# Side-chain changes in an antibody Fv designed against UPF0250 protein ENJ21_03155

Target, UPF0250 protein ENJ21_03155 from Gammaproteobacteria: MRDDKTDNGAPEASDESLMKFPCEFSVKAMGKNEAGFDGLVVELMKAHCEIPEGAVKVRPSANDNYLSVTVTITAESKEQMDKIYQALSDHDKVIMAL

Starting antibody Fv: VH: QVQLVQSGAEVKKPGASVKVSCKASGYGANKGEIHWVRQAPGQGLEWMGWIRMLFWFTNYAQKVQGRVTMTADTSTSTAYMDLRSLRSDDTAVYYCARIPYPGEEEVWGQGTTVTVSS VL: DIVMTQTPLSLSVTPGQPASISCKSSQSYGDANGGLLPYWYLQKPGQPPQLLIYETSYRQSGVPDRFSGSGSGTDFTLKISRVEAEDVGIYYCMQKVVRSYTFGQGTKVEIK

Predicted complex (target, then binder):
Amino acid sequence: MRDDKTDNGAPEASDESLMKFPCEFSVKAMGKNEAGFDGLVVELMKAHCEIPEGAVKVRPSANDNYLSVTVTITAESKEQMDKIYQALSDHDKVIMAL
Amino acid sequence: QVQLVQSGAEVKKPGASVKVSCKASGYGANKGEIHWVRQAPGQGLEWMGWIRMLFWFTNYAQKVQGRVTMTADTSTSTAYMDLRSLRSDDTAVYYCARIPYPGEEEVWGQGTTVTVSS
Amino acid sequence: DIVMTQTPLSLSVTPGQPASISCKSSQSYGDANGGLLPYWYLQKPGQPPQLLIYETSYRQSGVPDRFSGSGSGTDFTLKISRVEAEDVGIYYCMQKVVRSYTFGQGTKVEIK
Repeated sequence: MRDDKTDNGAPEASDESLMKFPCEFSVKAMGKNEAGFDGLVVELMKAHCEIPEGAVKVRPSANDNYLSVTVTITAESKEQMDKIYQALSDHDKVIMAL
Repeated sequence: QVQLVQSGAEVKKPGASVKVSCKASGYGANKGEIHWVRQAPGQGLEWMGWIRMLFWFTNYAQKVQGRVTMTADTSTSTAYMDLRSLRSDDTAVYYCARIPYPGEEEVWGQGTTVTVSS
Repeated sequence: DIVMTQTPLSLSVTPGQPASISCKSSQSYGDANGGLLPYWYLQKPGQPPQLLIYETSYRQSGVPDRFSGSGSGTDFTLKISRVEAEDVGIYYCMQKVVRSYTFGQGTKVEIK
């Protein structure tokens, strides 16, 4: 069989060695310390995954300028996680998504 | 604690490609973003992009868009930066860095000198 | 595109005297739309950059208290209350946004 793979740097092997789905994964988003930021993060993520009760943890930065919102989910696929991070990254109020 | 160790110096001709590696070790080595920053001789720092190792997201600086590919191998906790169609003005020290949540430990690799000359 | 402009580009300081470095961003991300407050880095000769200040004004662990940062909107300042020989190097401001990062041009600090 001819292997037509001239694509150096293809991510497939890296994805396969990284994770096996489904798995537990914690998504961390940071934004300004404003009322409703935690709710915003949840709403953005709910479009793409279920968020169980008790999944959300909120922690202010040392100076209270920012909130870190950590949401622990069952990640079902790479495609799902890509959509979650894209949604977070596209929103003006989400400064970092990790 | 994470440590970042980069591959050795490279000398290349114009038109060639270079692939610099950045091996992360320590707890959480595969988590977060690895950033690539370069510095031409006598010049300032220039951000080139980042890769999120676990979920293959990349974001490249406009100036290098189309010529750079950032990849990762999580089985070895190694990030790669592949820069193609090299020009003499790509001569620089290339750094990788793990830049975490503010206030957490920030780690930089030692730098890799890439020289592009005919 | 965000541009970070530092002034001065070079600074020669008598030991023990203060130094002040200005960084101006082309857009305000810290006040209105959730941009990340600036970071300050020192790059000593032959070394990678090291983080000094995050969130405009907060010192990274291990950074001496003679370093301080301030500012808001588009105008930010790094001050060194008493410059010491070990402070020689190039100082960079950096602003982080959701997708991209921008460094200032750098300010070289030398001892007179």

Numbering is sequential along each chain. Binder residues carry VH or VL, and unprefixed residues belong to the target.

In the starting model, CDR-H2 covered a hydrophobic patch formed by M19, F25, M81 and Y85, while CDR-H3 lay across the strand residues K28 and M30. The VL loops reached K32, N63, N65, Y66, D90 and I95. Structures and outcomes alike came from computational prediction, with nothing measured in a laboratory.

## Trial 1: VL G30Q+E55H

VL G30Q+E55H scored far below the starting design and could not be placed reliably on the target. The backbone of VL G30 had hydrogen-bonded to K32, while VL E55 had bonded to N65 and rested against Y66. Histidine may have been a poor substitute for the carboxylate, or the loop may have needed glycine's flexibility.

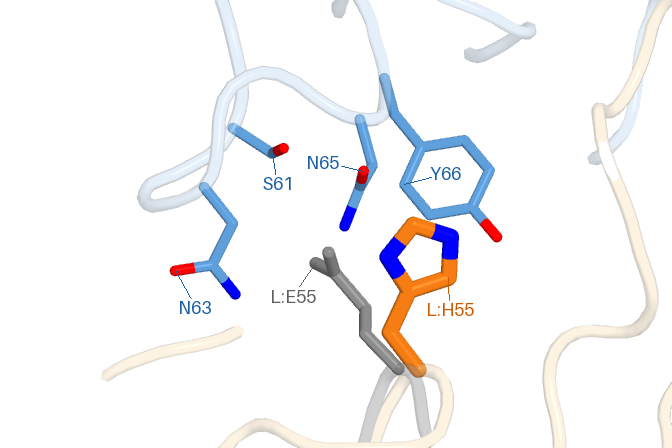
VL E55H near S61, N63, N65 and Y66, with the old side chain gray, the new one orange and target residues blue. Dashes in these pictures mark polar contacts in a single prediction; a bond that most other predictions lack is treated as absent in the text.

## Trial 2: VH Y101R + VL L36H+Y58W

These changes were predicted to be very harmful together, leaving no dependable model of the complex. Originally, VH Y101 lay against K28, M30 and S68, VL L36 against I95, and VL Y58 against N63. A positive charge beside K28 and a polar ring beside I95 were both plausible liabilities.

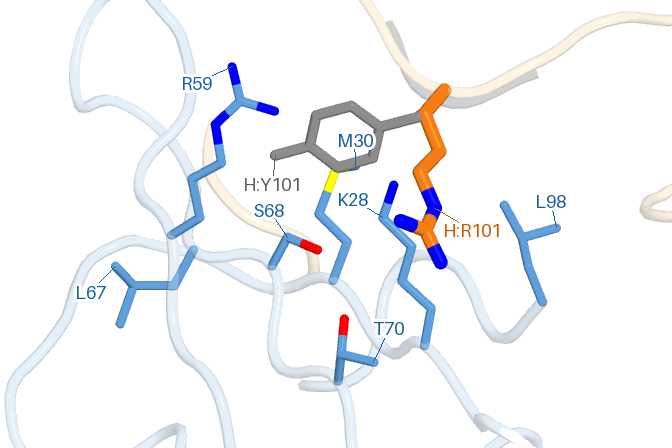
VH Y101R with target residues including K28, M30, S68 and L98.

## Trial 3: VH Y101N + VL A32S+N33V

This variant came out behind the starting design in the prediction, and its placement was uncertain. VL A32 had made no consistent contact, and VL N33 had only grazed K32 and D92. Suspicion therefore fell on VH Y101N, which put a small polar amide where a ring had covered M30, although that change was not tested alone.

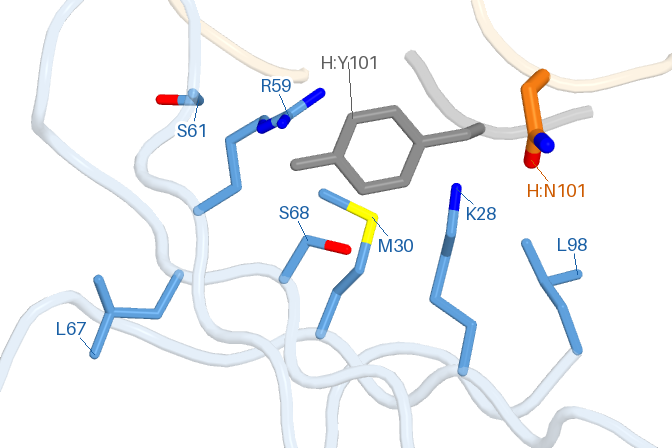
VH Y101N beside K28, M30, S68 and neighboring target residues.

## Trial 4: VL A32V+T56E

VL A32V+T56E scored above the starting design and became the best design so far. Neither original residue had engaged the target consistently, and VL E56 still did not. However, the backbones of VL V32 and VL Y29 now hydrogen-bonded to K32. VL Y29 also packed against K32 and VL N33 against D92, while VH W56 left P11.

Because the gains involved backbone atoms and neighbors, valine may have helped by shaping CDR-L1. Its effect could not be separated from that of VL T56E.

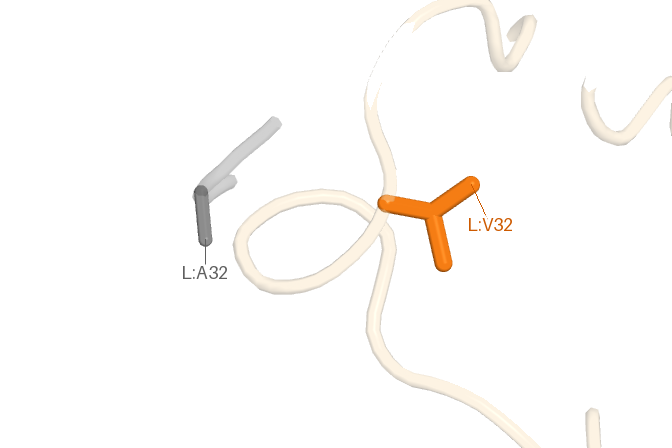
VL A32V, with no target residue close enough to be drawn.

## Trial 5: VL L36I+L37Y+R99T

With VL L36I+L37Y+R99T, the Fv was expected to be a much weaker binder than the trial 4 design, and no reliable arrangement emerged. VL L36 had contacted Y66 and I95, while VL L37 had touched N65 and bonded through its backbone to Y66. VL R99 had formed a salt bridge with D90 and a hydrogen bond to the S89 backbone. Crowding by tyrosine or loss of the charge pair could have contributed.

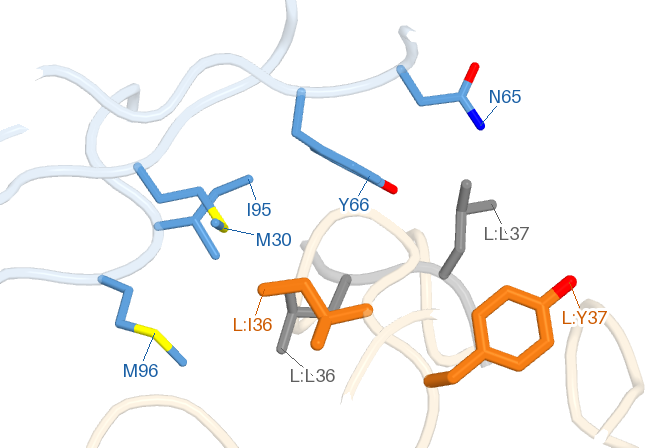
VL L36I+L37Y with M30, N65, Y66, I95 and M96.

## Trial 6: VH R52F + VL Y29E

The pair fell far behind the best design so far in the prediction, without a trustworthy docking position. VH R52 had lain against Y85 and hydrogen-bonded to S89 and the A97 backbone, polar links that a phenyl ring cannot supply. Glutamate also removed the ring with which VL Y29 had covered K32 and Y66. Either loss might have mattered.

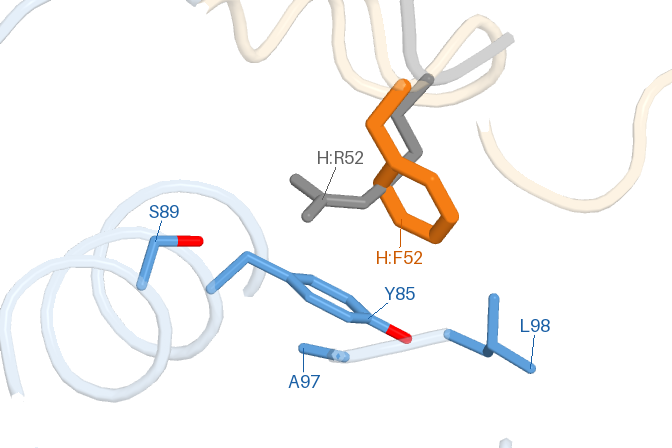
VH R52F next to Y85, S89, A97 and L98.

## Trial 7: VH R52F + VL R99S

This pairing also scored far below the best design so far and gave no credible complex. It removed the arginines that had bonded to S89, D90 and A97. VH R52F had now accompanied a large decline with different partners, which suggested, without isolating it, that the hydrogen bonds of VH R52 were important.

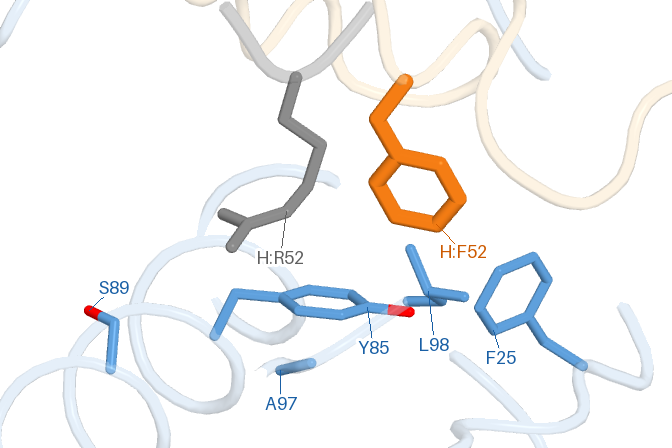
VH R52F among F25, Y85, S89, A97 and L98.

## Trial 8: VH E33D+F55W + VL Y29F

Although chemically conservative, these changes were predicted to be strongly harmful, and the new contacts could not be established. VH F55 had fitted among M19, F25, M81 and Y85, where tryptophan may have been too bulky. VH E33 had only brushed M96, A97 and L98. Removing the hydroxyl of VL Y29, near K32 and Y66, was another possible cause.

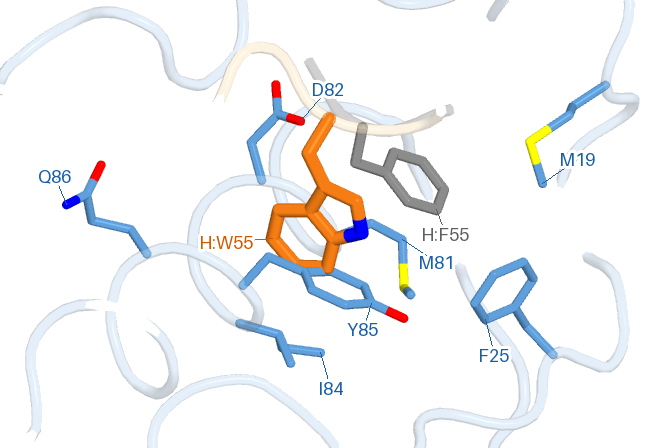
VH F55W with target residues including M19, F25, M81 and Y85.

## Trial 9: VH K31R+F57G + VL R99Q

This combination came out ahead in the prediction and replaced the trial 4 design as the best design so far. VH K31 had lacked a stable contact, whereas VH R31 packed against F25 and hydrogen-bonded to the L98 backbone. The Fv shifted, and VH F55 additionally reached K78.

Glycine gave up the contacts of VH F57 with Q86 and S89, and VL Q99 merely grazed S89. The D90 salt bridge was thus dispensable in this setting. Arginine's flat, hydrogen-bonding tip at VH 31 plausibly outweighed these losses, though the smaller residues may also have allowed the shift.

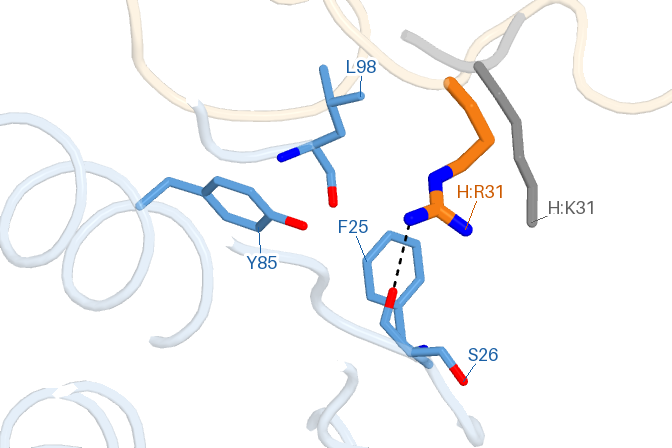
VH K31R with F25, S26, Y85 and L98.

## Trial 10: VH F55L + VL Y29E+L37V

The resulting Fv scored far below the trial 9 design, and its position on the target was unresolved. Leucine offered less surface to the hydrophobic patch than VH F55 had. VL Y29 and VL L37 had bonded through their backbones to K32 and Y66, respectively, so their replacements might have disturbed the loop's shape.

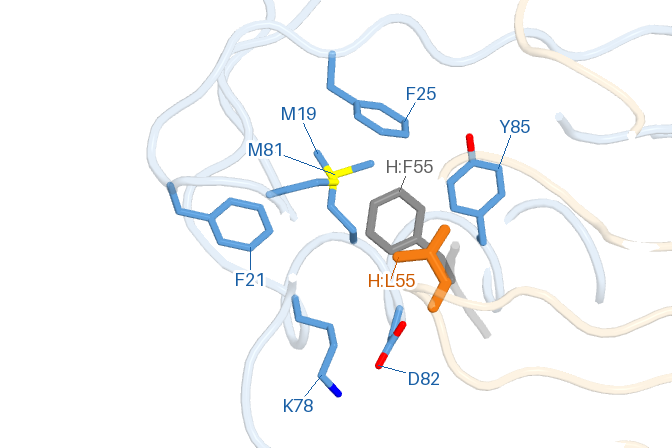
VH F55L amid M19, F21, F25, K78, M81, D82 and Y85.

## Trial 11: VH W56G+Y101V + VL G35P

Together, these changes were predicted to be harmful. VH G56 kept the backbone bond to D82 but lacked tryptophan's packing against D82 and Q86. VH V101 retained K28 and M30 but not L98, and VL P35 lost glycine's faint contact with Y66 and I95.

Nearby, the bonds from VL V32 to K32 and VL G34 to D92 disappeared, as did packing between VL N33 and K93, suggesting that proline had distorted CDR-L1. New contacts from VH F55 to F21 and VL K96 to M96 did not compensate.

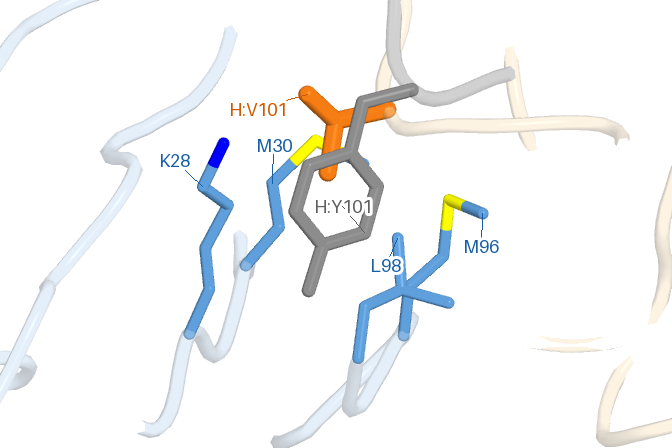
VH Y101V beside K28, M30, M96 and L98.

## Trial 12: VH F55G+I99L + VL G30L

This variant was expected to be a far weaker binder than the best design so far and could not be docked with confidence. VH I99 and VL G30 had made only marginal contact, with M96 and K32 respectively. The simplest inference was that deleting the VH F55 ring left the patch around F25, M81 and Y85 uncovered.

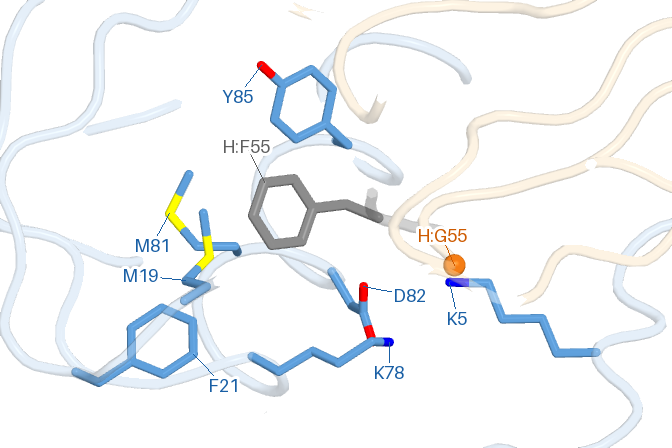
VH F55G with target residues including M19, F21, M81 and Y85.

## Trial 13: VH W56G + VL N33D+L36I

These changes were predicted to be harmless, scoring about level with the best design so far, and were not kept. VH G56 again held the backbone bond to D82, so the tryptophan ring appeared unnecessary. VL I36 stayed on I95 and exchanged Y66 for M30. VL D33 preserved packing against D92 and K93 despite bringing a like charge close to D92, although the backbone bond between VL G34 and D92 was lost.

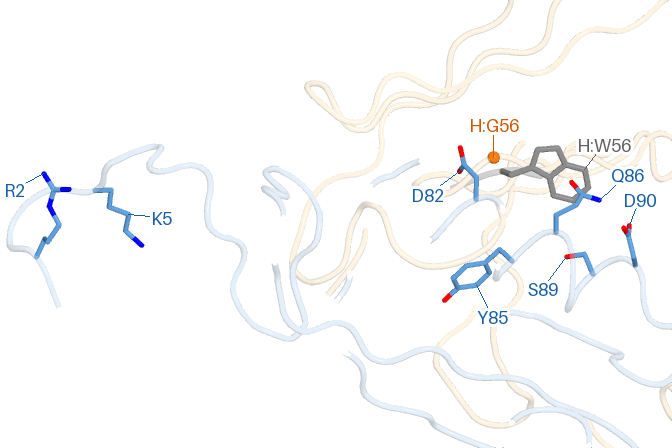
VH W56G near D82, Y85, Q86, S89 and other target residues.

## Trial 14: VH E104T + VL Y101K

VH E104T + VL Y101K scored below the best design so far. Threonine abolished the salt bridge from VH E104 to K28, and lysine lost the slight contact of VL Y101 with M96. The Fv moved, gaining contacts with S17, S89 and V94 but separating VH P102 from M30 and losing links to D92 and N63. The missing charge pair was a likely, though unproven, cause.

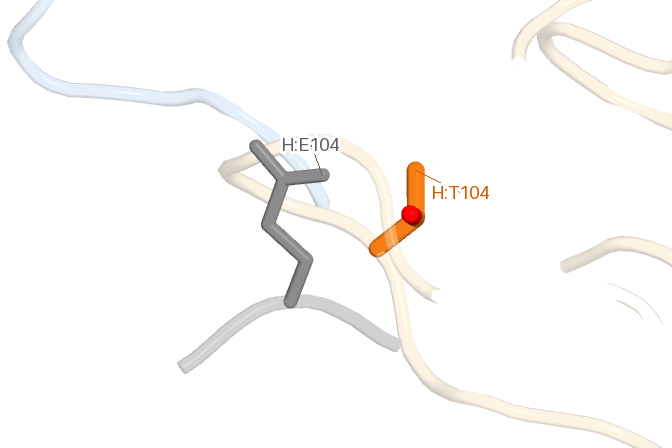
VH E104T, with no target residue near enough to be shown.

## Trial 15: VL L36H+Y54W

VL L36H+Y54W came out far behind in the prediction. Histidine kept leucine's contact with Y66 but lost I95, while the framework position VL 54 had no persistent contact before or after. The Fv shifted, and VL E55 gained a bond to Y66, but CDR-L1 lost links to K32, D92 and K93. Alongside trials 2 and 13, this suggested that an aliphatic residue suited VL 36 better than a polar ring.

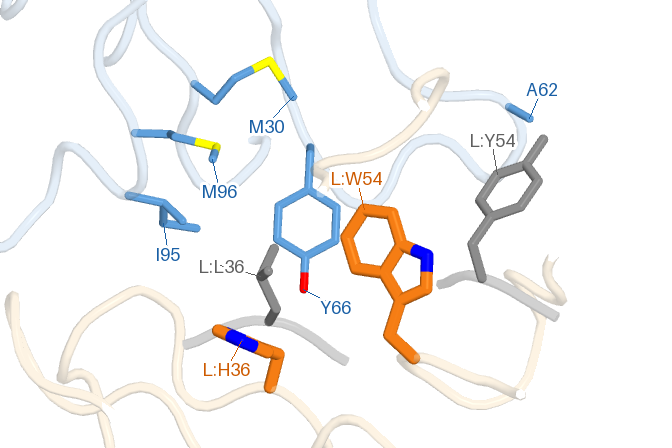
VL L36H+Y54W with M30, A62, Y66, I95 and M96.

## Trial 16: VH E33L + VL G35F+K96V

This set scored about the same as the best design so far and was not carried forward. Glancing contacts became firmer ones: VH L33 met L98, VL F35 met K32, Y66 and I95, and VL V96 met I95. As the Fv shifted, VL Q99 settled against S89, but VH R52 lost its bond to S89, VL L36 left I95, and VL E55 stopped packing against N63. The gains and losses apparently cancelled.

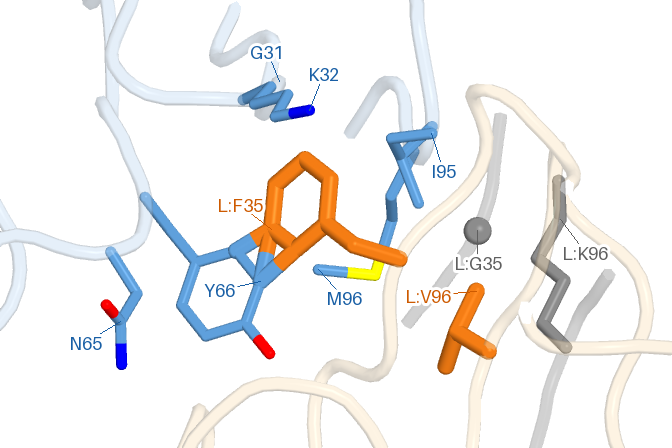
VL G35F+K96V alongside G31, K32, N65, Y66, I95 and M96.

## Trial 17: VH F55L+W56G+E104D

VH F55L+W56G+E104D was expected to give a weaker binder than the best design so far. In a displaced arrangement, VH L55 retained M81 and Y85 but no longer reached M19, F25 or K78. VH G56 lost even the backbone bond to D82, and VH D104 scarcely reached K28, forming no salt bridge. Since VH W56G had been tolerated in trial 13, the reduced reach of leucine and aspartate seemed the likelier explanation.

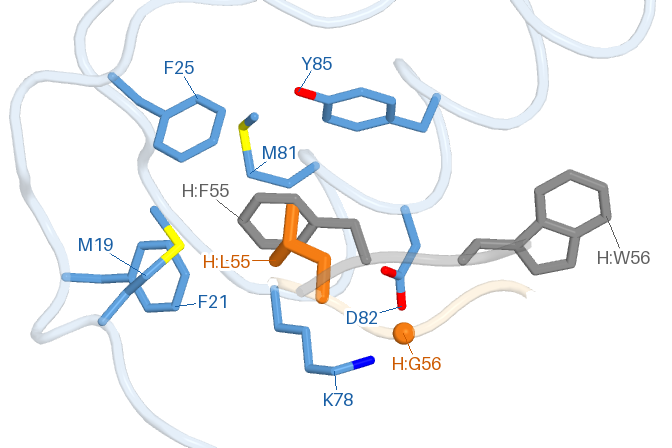
VH F55L+W56G with M19, F21, F25, K78, M81, D82 and Y85.

## Trial 18: VH E33N+Y101V + VL Y58W

These changes were predicted to be helpful relative to the trial 9 design and were kept. VH N33 packed against L98, which glutamate had only brushed. VH V101 held K28 and M30 while trading L98 for M96, and VL W58 maintained packing against A62 and N63 and added a hydrogen bond to N63. Elsewhere, VH R52 gained packing against A97, and VL E55 bonded to the A62 backbone.

A neutral residue beside L98 and a compact hydrophobe by the methionines may have improved the fit. VL Y58W and VH Y101V had appeared in lower-scoring variants in trials 2 and 11, so those declines probably depended on the accompanying changes.

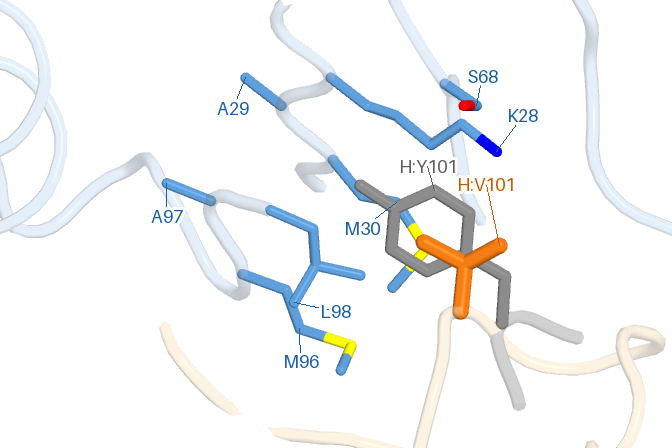
VH Y101V among K28, A29, M30, S68, M96, A97 and L98.

## The accumulated changes

The trial 18 design was the best overall, combining VH K31R+E33N+F57G+Y101V with VL A32V+T56E+Y58W+R99Q. It scored far above the starting design, and its interface was predicted with confidence.

Final design: VH: QVQLVQSGAEVKKPGASVKVSCKASGYGANRGNIHWVRQAPGQGLEWMGWIRMLFWGTNYAQKVQGRVTMTADTSTSTAYMDLRSLRSDDTAVYYCARIPVPGEEEVWGQGTTVTVSS VL: DIVMTQTPLSLSVTPGQPASISCKSSQSYGDVNGGLLPYWYLQKPGQPPQLLIYEESWRQSGVPDRFSGSGSGTDFTLKISRVEAEDVGIYYCMQKVVQSYTFGQGTKVEIK

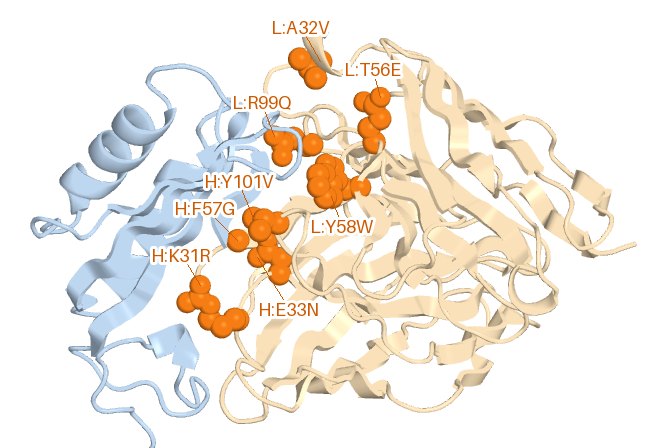
The final complex, with the target pale blue, the binder pale orange and side chains that differ from the start as orange spheres.

## What the predictions favored against this target

On VH, the predictions favored phenylalanine at 55 to span M19, F25, M81 and Y85. They also favored arginines that combined packing with hydrogen bonds: VH R52 at Y85, S89 and A97, and VH R31 at F25 and, in the final model, the S26 backbone. The strands were best matched by a neutral VH 33 beside L98, a hydrophobic VH 101 over M30, and a glutamate at VH 104 long enough to pair with K28.

On VL, the preferred CDR-L1 kept its backbone bonds to K32 and Y66, with tyrosine at 29, valine at 32, an aliphatic residue at 36 against I95, and leucine at 37. VL E55 and VL W58 supplied hydrogen bonds and packing to the polar loop around N63 and N65.

The predictions disfavored combinations that resized VH F55, made VH R52 aromatic, shortened VH E104, put arginine or asparagine at VH 101, or introduced histidine at VL 36 or VL 55 or proline at VL 35. Extra hydrophobic contact brought no gain when existing interactions were lost with it. Because every trial combined changes, these preferences for individual positions remained inferences.